# Designing a minibinder against a putative pre-16S rRNA nuclease

The target is a putative pre-16S rRNA nuclease from unclassified Candidatus Dadabacteria.

Target sequence: MRILALDVGTRTIGVAVSDELGITANGVATIKRKDIEYDKSELAKFIDLYAPSEILVGIPYRSDGGVGKRGQEIMKFADILKDAFDLPVIYWDESFSTADAERFLISADVGRKKRKQVIDKMAAVYILAEYLESKRPVK

Starting binder: MVKITEEQYEDFSEEFDKFAEEAKKLGEFNDGKVAEFLMKYKKESGLSADEVFALFLLWFANQ

Predicted complex (target, then binder):
């Protein structure tokens, strides 16, 4: 059972995938978003390549557990993917802010291109790894 | 806004360097193993996910 995990940003989508046993999380790519049809066509490549059984999407829940405007936009995008690929979508609490991480890297003088590549891909990997750990048997 | 102290970064960097050196020797240095390290470090340090992720990104930027 392979899981495709997405960190859906306003300009980019970070992509990670699990192995077929659902044990390891591996970063795959960062997609530069354009329009919905382009985004779907780019994601379709990974759907075709990895044949995942589920799509995991990170949602920036508020501290009260509610879904803000950004979370709602991500859920709308995820619904489109669910319909387009006929795959279940699982939402996972994104426990950190990529915006805060990017601001920190700017203060550390990290170049713009390097920041975007690292932030989005590793955010997707981290979300997927967290989800996979939650599914492991507890001793 | 995430705030990282110099002491937090020094501790993280030392632990991450040990992990990275060991992982490279075993041929296991990859995104997934890094994520596992970060989750373990978060649990052991008591830091938030935001703080741990920022520490990693700062370490990465300094390489």
């Amino acid at each position: 059972m392979r899981i495709l995990a997405l960190d859906v940003g306003t300009r980019t989508i970070g992509v990670a995938v699990s192995d077929e046993l659902g044990i390891t999380a591996n970063g795959v790519a960062t997609i530069k978003r354009k329009d919905i049809e382009y985004d779907k066509s780019e994601l379709a490549k990974f759907i075709d390549l990895y044949a995942p059984s589920e799509i995991l999407v990170g949602i920036p829940y508020r501290s009260d557990g509610g879904v803000g405007k950004r979370g709602q936009e991500i859920m709308k995008f995820a619904d489109i993917l669910k319909d387009a690929f006929d795959l279940p979508v699982i939402y996972w609490d994104e426990s950190f802010s990529t915006a805060d991480a990017e601001r920190f890297l700017i203060s550390a003088d990290v170049g713009r291109k390097k920041r975007k590549q690292v932030i989005d891909k590793m955010a997707a990997v981290y979300i997927l790894a967290e989800y996979l750990e939650s599914k492991r048997p507890v001793k | 806004m995430v705030k990282i102290t110099e002491e937090q970064y020094e501790d993280f960097s030392e632990e991450f360097d040990k992990f990275a050196e060991e992982a490279k020797k075993l041929g296991e240095f990859n995104d997934g193993k890094v994520a596992e390290f970060l989750m373990k470090y978060k649990k052991e340090s008591g830091l938030s996910a935001d703080e741990v992720f920022a520490l990693f990104l700062l370490w990465f930027a300094n390489q």

All structures and binding effects here are computed, not measured, and may be mistaken.

1. We begin with D31F, which is predicted to be deleterious. In the parent, our best design so far, Asp31 forms a salt bridge with target Lys121 and a hydrogen bond to the backbone of Gly27. Phenylalanine can make neither, which may be why the mutant cannot be placed reliably on the target.

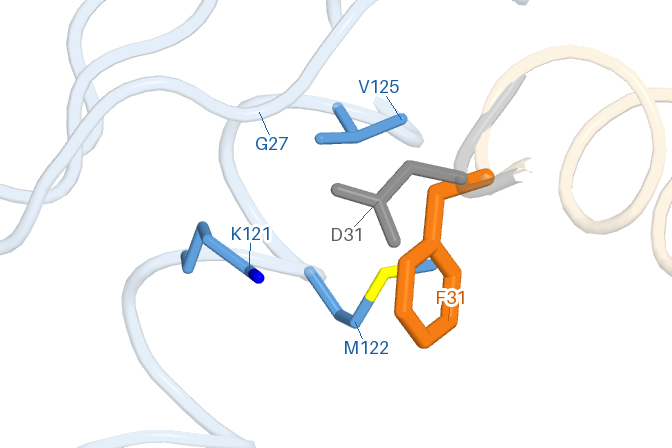
D31F overlaid on the parent's pose near Gly27, Lys121, Met122 and Val125, with the old side chain gray, the new one orange and target residues blue. In every panel, a dashed line is a polar contact in that particular model; only those that persist from model to model count as bonds in the text.

2. The prediction for L38K+L58N is deleterious. The binder's Leu38 rests against target Tyr126, and its Leu58 against target Phe104. Polar side chains probably suit these aromatic neighbors poorly, but the modelled complex is uncertain, and we cannot blame either replacement alone.

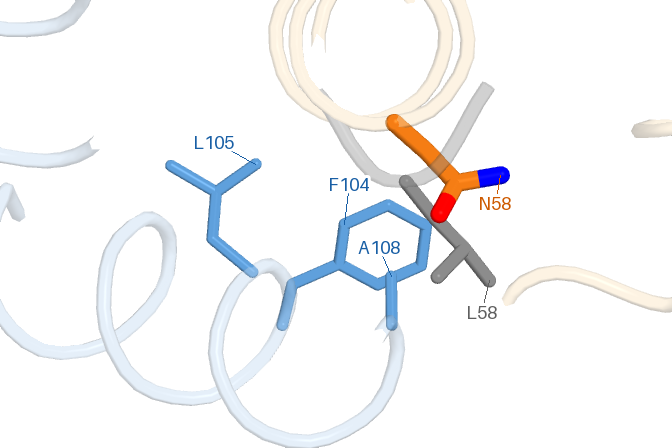
L58N beside target Phe104, Leu105 and Ala108.

3. A49L is predicted to be deleterious. The parent's Ala49, in helix 3, lies against target Phe96. No dependable binding arrangement emerges with leucine, so perhaps there is little room beyond a methyl group.

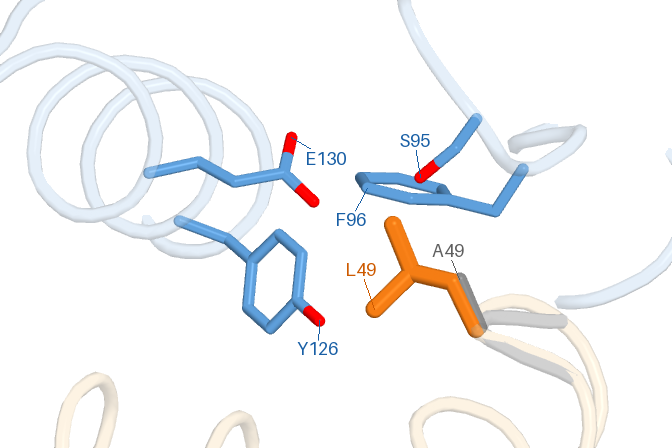
A49L overlaid on the parent's pose near target Ser95, Phe96, Tyr126 and Glu130.

4. F53M comes out neutral in the prediction. The parent's Phe53 touches target Phe96, Met122 and Ala123, whereas methionine reaches Phe96 and Tyr126. Elsewhere, binder Met1 loses target Arg103. One set of hydrophobic contacts seems to substitute for another, and we keep the parent.

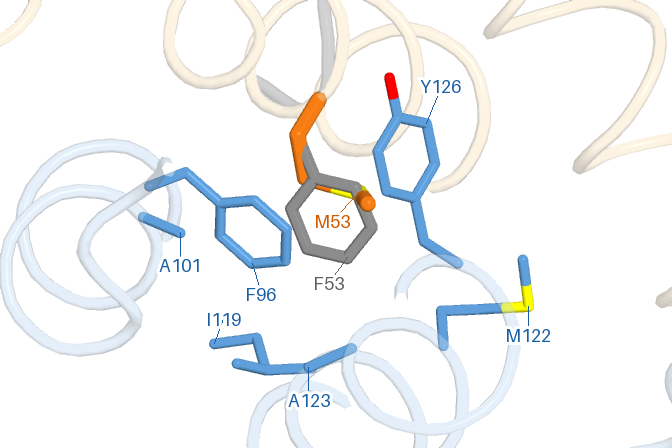
F53M among target Phe96, Met122, Ala123 and Tyr126.

5. Together, M39Q+A49G are predicted to be deleterious. In the parent, Met39 spans target Tyr126, Ala129, Glu130 and Glu133. Glutamine is more polar, while glycine removes the methyl group facing target Phe96 and may loosen helix 3. Either could account for the mutant's poorly defined position.

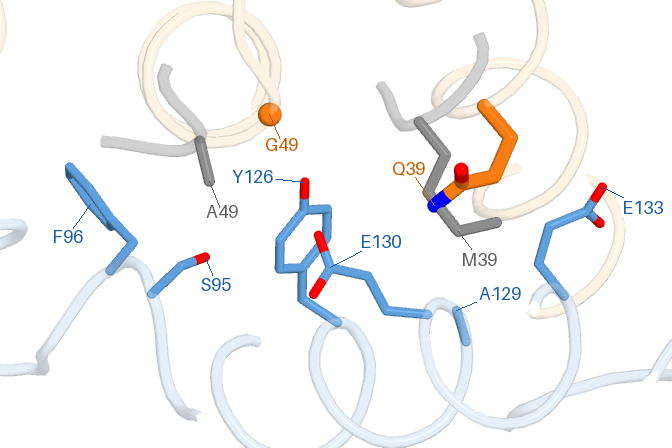
M39Q+A49G with target Phe96, Tyr126, Ala129, Glu130 and Glu133.

6. For L38E+A54L, the predicted effect is deleterious. Glutamate puts a charge where leucine met target Tyr126, and the new leucine adds considerable bulk where Ala54 only grazed target Phe104. Without a trustworthy model of the complex, both explanations stay open.

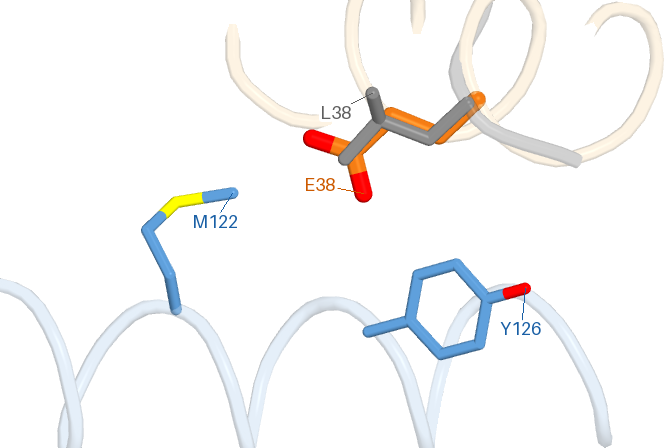
L38E overlaid on the parent's pose beside target Met122 and Tyr126.

7. G32V+F53W is predicted to be deleterious. The parent's Gly32 makes a backbone-to-backbone hydrogen bond with target Ala25, a close approach that a branched valine might disturb. Tryptophan might also crowd the space by target Phe96, Met122 and Ala123. The mutant's placement is too doubtful to tell.

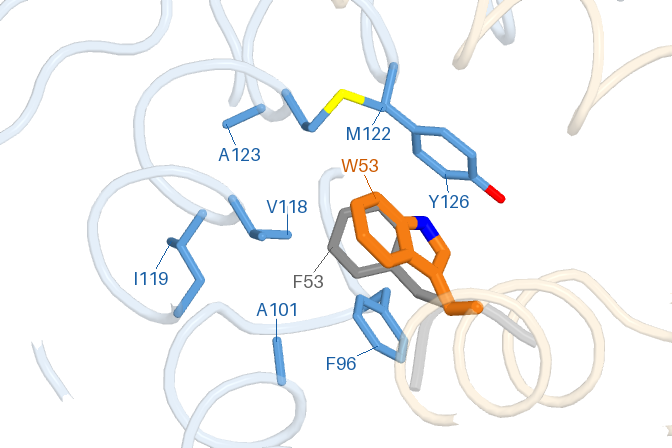
F53W among target Phe96, Met122, Ala123 and Tyr126.

8. The pair M39Y+D50I is predicted to be deleterious, with no convincing bound arrangement. The parent's Asp50 touches target Phe96 and hydrogen-bonds to the backbone of Ser97, but sits near the like-charged Asp100. Isoleucine removes that charge along with any side-chain hydrogen bonding, while tyrosine may be too bulky against the target helix carrying Ala129.

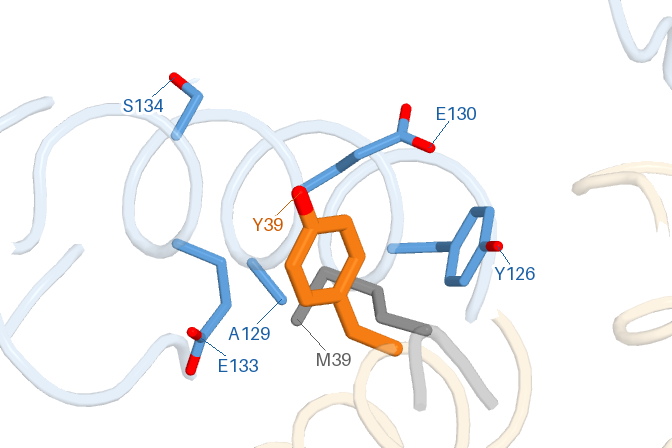
M39Y facing target Tyr126, Ala129, Glu130 and Glu133.

9. With I4Y+A35Y, the predicted change is deleterious. Ile4, in the binder's opening loop, leans on target Phe104, and Ala35 just brushes target Val125, Tyr126 and Ala129. A ring at position 35 could wedge the helices apart, though this unresolved complex cannot separate the two replacements.

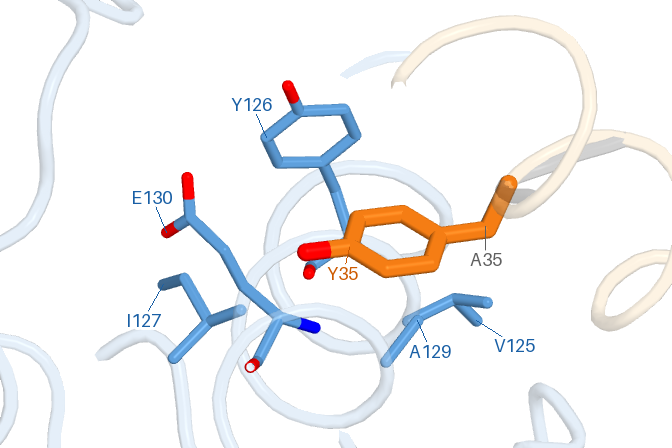
A35Y overlaid on the parent's pose near target Val125, Tyr126 and Ala129.

10. L38R+L57I is predicted to be deleterious. Arginine brings a charge to the contact with target Tyr126. Isoleucine branches closer to the backbone than Leu57, which nestles among target Leu105, Val118 and Ile119. Charge or shape could matter, but there are no reliable new contacts to judge from.

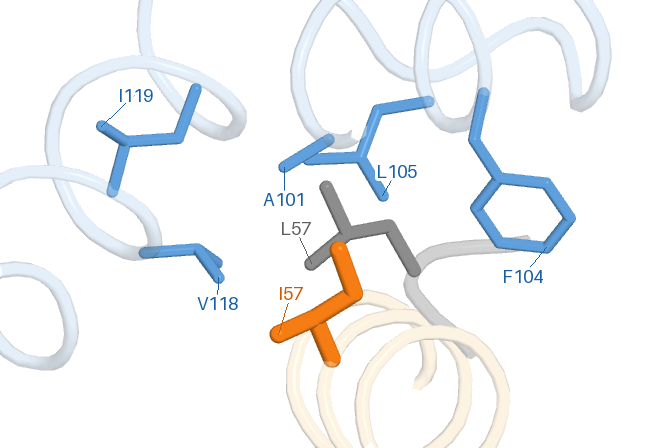
L57I among target Leu105, Val118 and Ile119.

11. L58F is predicted to be neutral. The ring keeps leucine's contact with target Phe104 and extends to Ala108, while binder Met1 loses target Arg103. The site apparently accepts a larger hydrophobic group without rewarding it, so the parent stays.

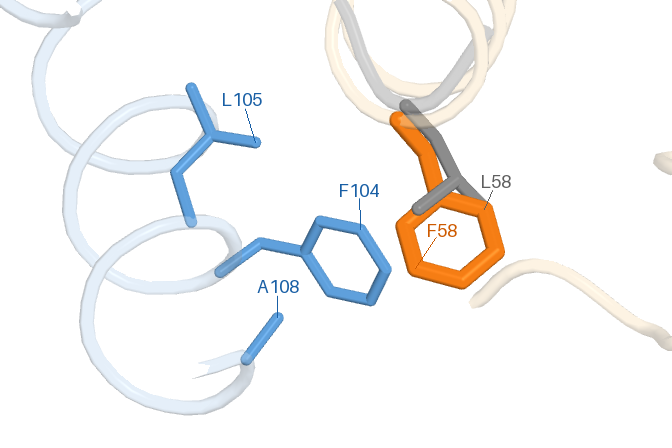
L58F beside target Phe104, Leu105 and Ala108.

12. D50T+A61F is predicted to be beneficial and becomes the parent. Thr50 keeps the contact with target Phe96 and the bond to the Ser97 backbone, with no charge to repel Asp100. Where Ala61 reached only target Val110, Phe61 also meets Lys114, Arg115 and Val118. Either replacement could supply the gain. Elsewhere, binder Val2 finds target Phe104 and binder Glu36 pairs with target Arg136, while binder Asp31 gives up its salt bridge.

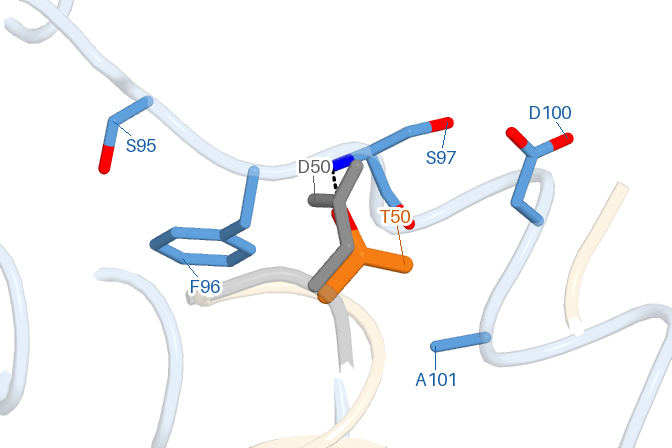
D50T near target Phe96, Ser97 and Asp100.

13. For T50S+L57W, the prediction is deleterious, and the mutant has no well-defined place on the target. Serine retains the hydroxyl but drops a methyl group near target Phe96. Tryptophan may overfill the space that Leu57 occupies by target Leu105 and Ile119, although neither replacement is tested alone.

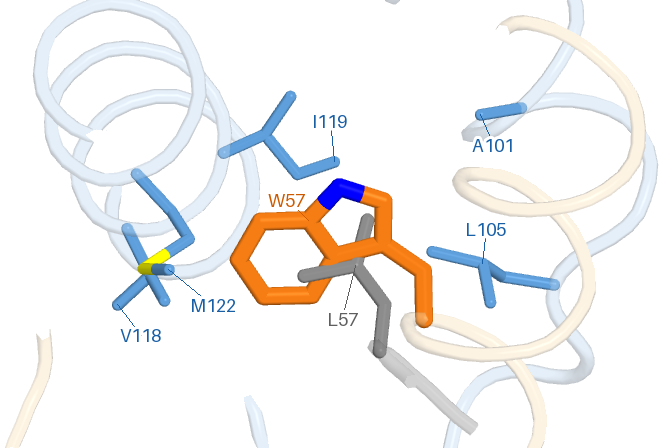
L57W among target Leu105, Val118, Ile119 and Met122.

14. F56W is predicted to be strongly beneficial, and we carry it forward. The parent's Phe56 touches target Met122, and the broader tryptophan covers Val118 as well. Binder Asp31 and Val34 now meet Met122 too, and binder Ala35 reaches target Tyr126, though Phe61 loses target Lys114. The larger ring plausibly fills a gap and helps seat helix 2.

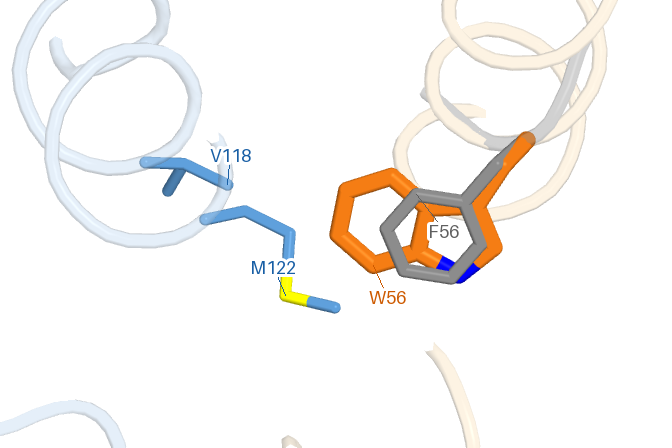
F56W against target Val118 and Met122.

15. M39I+F53M is predicted to be beneficial, giving us a new parent. Ile39 retains target Tyr126, Ala129 and Glu130 but not Glu133. Met53 keeps target Phe96 and Met122 and trades Ala123 for Tyr126. F53M alone was neutral in an earlier parent, so the gain may come from isoleucine or from the new context. The contacts offer no clear explanation, especially as binder Asp31 loses its bond to target Gly27 and Ala35 loses Tyr126.

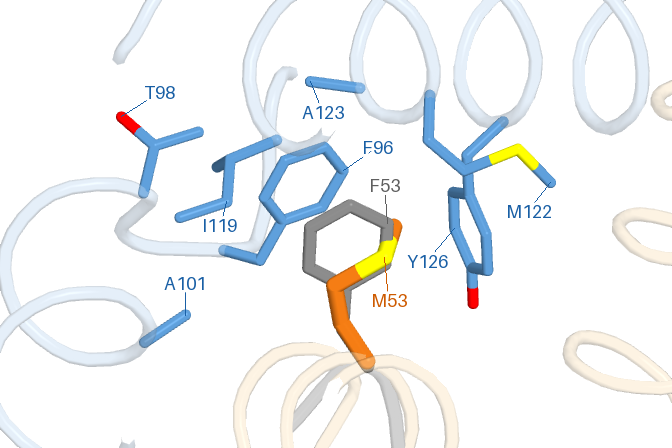
F53M among target Phe96, Met122, Ala123 and Tyr126.

16. G32W+W56V is predicted to be strongly deleterious. Trp32 preserves the backbone bond to target Ala25 and adds contacts including Thr24, Ala129 and Arg136. Val56, however, has no lasting contact with the target, and binder Ala35 and Phe60 lose target Val125 and Val118, respectively. Given what F56W achieved, removing that ring is the likelier cause, though Trp32 may contribute.

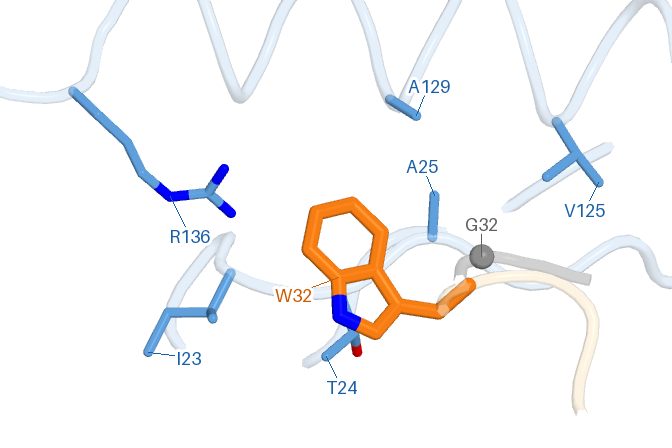
G32W near target Thr24, Ala25, Ala129 and Arg136.

17. The single replacement A54V is predicted to be beneficial and joins the parent. Alanine touched target Phe104, and valine reaches Ala101 too. Farther along helix 3, Leu58 gains target Val110, and Phe61 gains target Gly111 and Lys114. A modest increase in size seems to fill this space, whereas the leucine in mutant 6 may have been too long or been undermined by L38E.

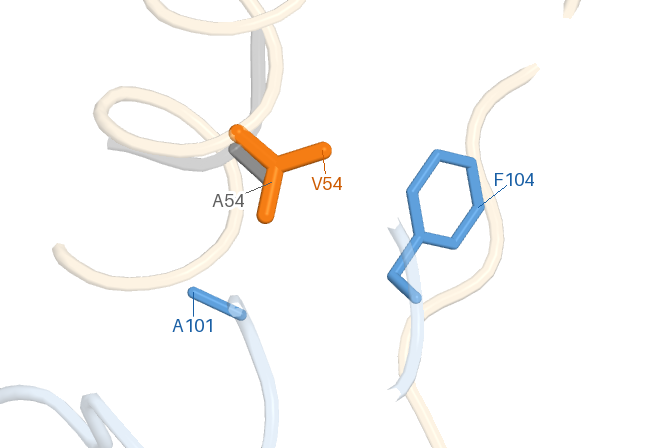
A54V against target Ala101 and Phe104.

18. V2M has a neutral predicted effect. Methionine touches target Asp100 and Phe104 just as valine does, so extra length in this loop appears to add nothing. We keep valine.

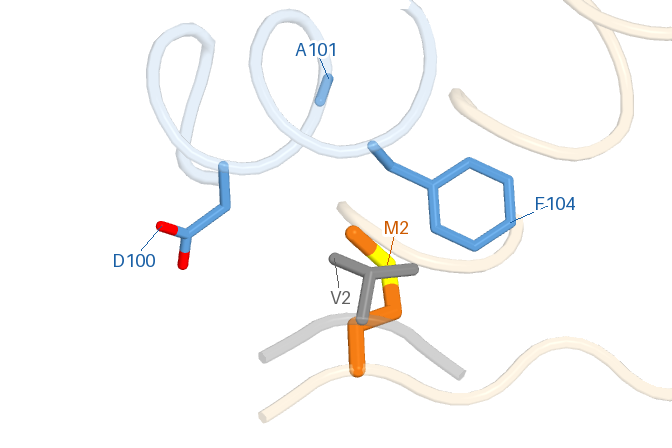
V2M beside target Asp100, Ala101 and Phe104.

The best design is mutant 17, which carries M39I+D50T+F53M+A54V+F56W+A61F. It is predicted to bind far better than the starting design, and its interface is modelled with confidence.

Final binder: MVKITEEQYEDFSEEFDKFAEEAKKLGEFNDGKVAEFLIKYKKESGLSATEVMVLWLLWFFNQ

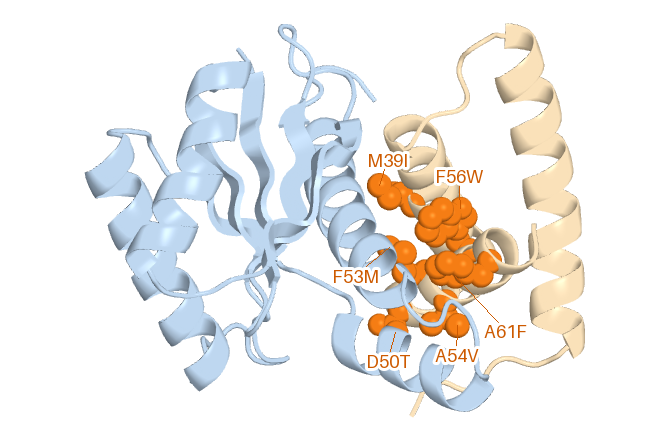
The final complex, with the target pale blue, the binder pale orange and the side chains that differ from the start as orange spheres.

So what does this target want? The predictions favor a largely hydrophobic face on binder helix 3. The clearest preferences are tryptophan at 56, over target Val118 and Met122, and valine at 54, against target Ala101 and Phe104. Around them sit alanine at 49, methionine or phenylalanine at 53, leucine at 57, and leucine or phenylalanine at 58. Two further choices are favored as a pair: an uncharged, hydrogen-bonding threonine at 50, by target Ser97, and phenylalanine at 61, by target Val110 and Val118.

On helix 2, the predictions favor keeping Asp31, which bonds to target Gly27 again in the final model, and Gly32, close to target Ala25. Leu38 and Ile39 provide aliphatic cover for target Tyr126.

They argue against phenylalanine at 31 and leucine at 49. More tentatively, since these replacements come only in pairs, they discourage a charge at 38, asparagine at 58, a small side chain at 56, and bulkier rings at 35, 39, 53 or 57.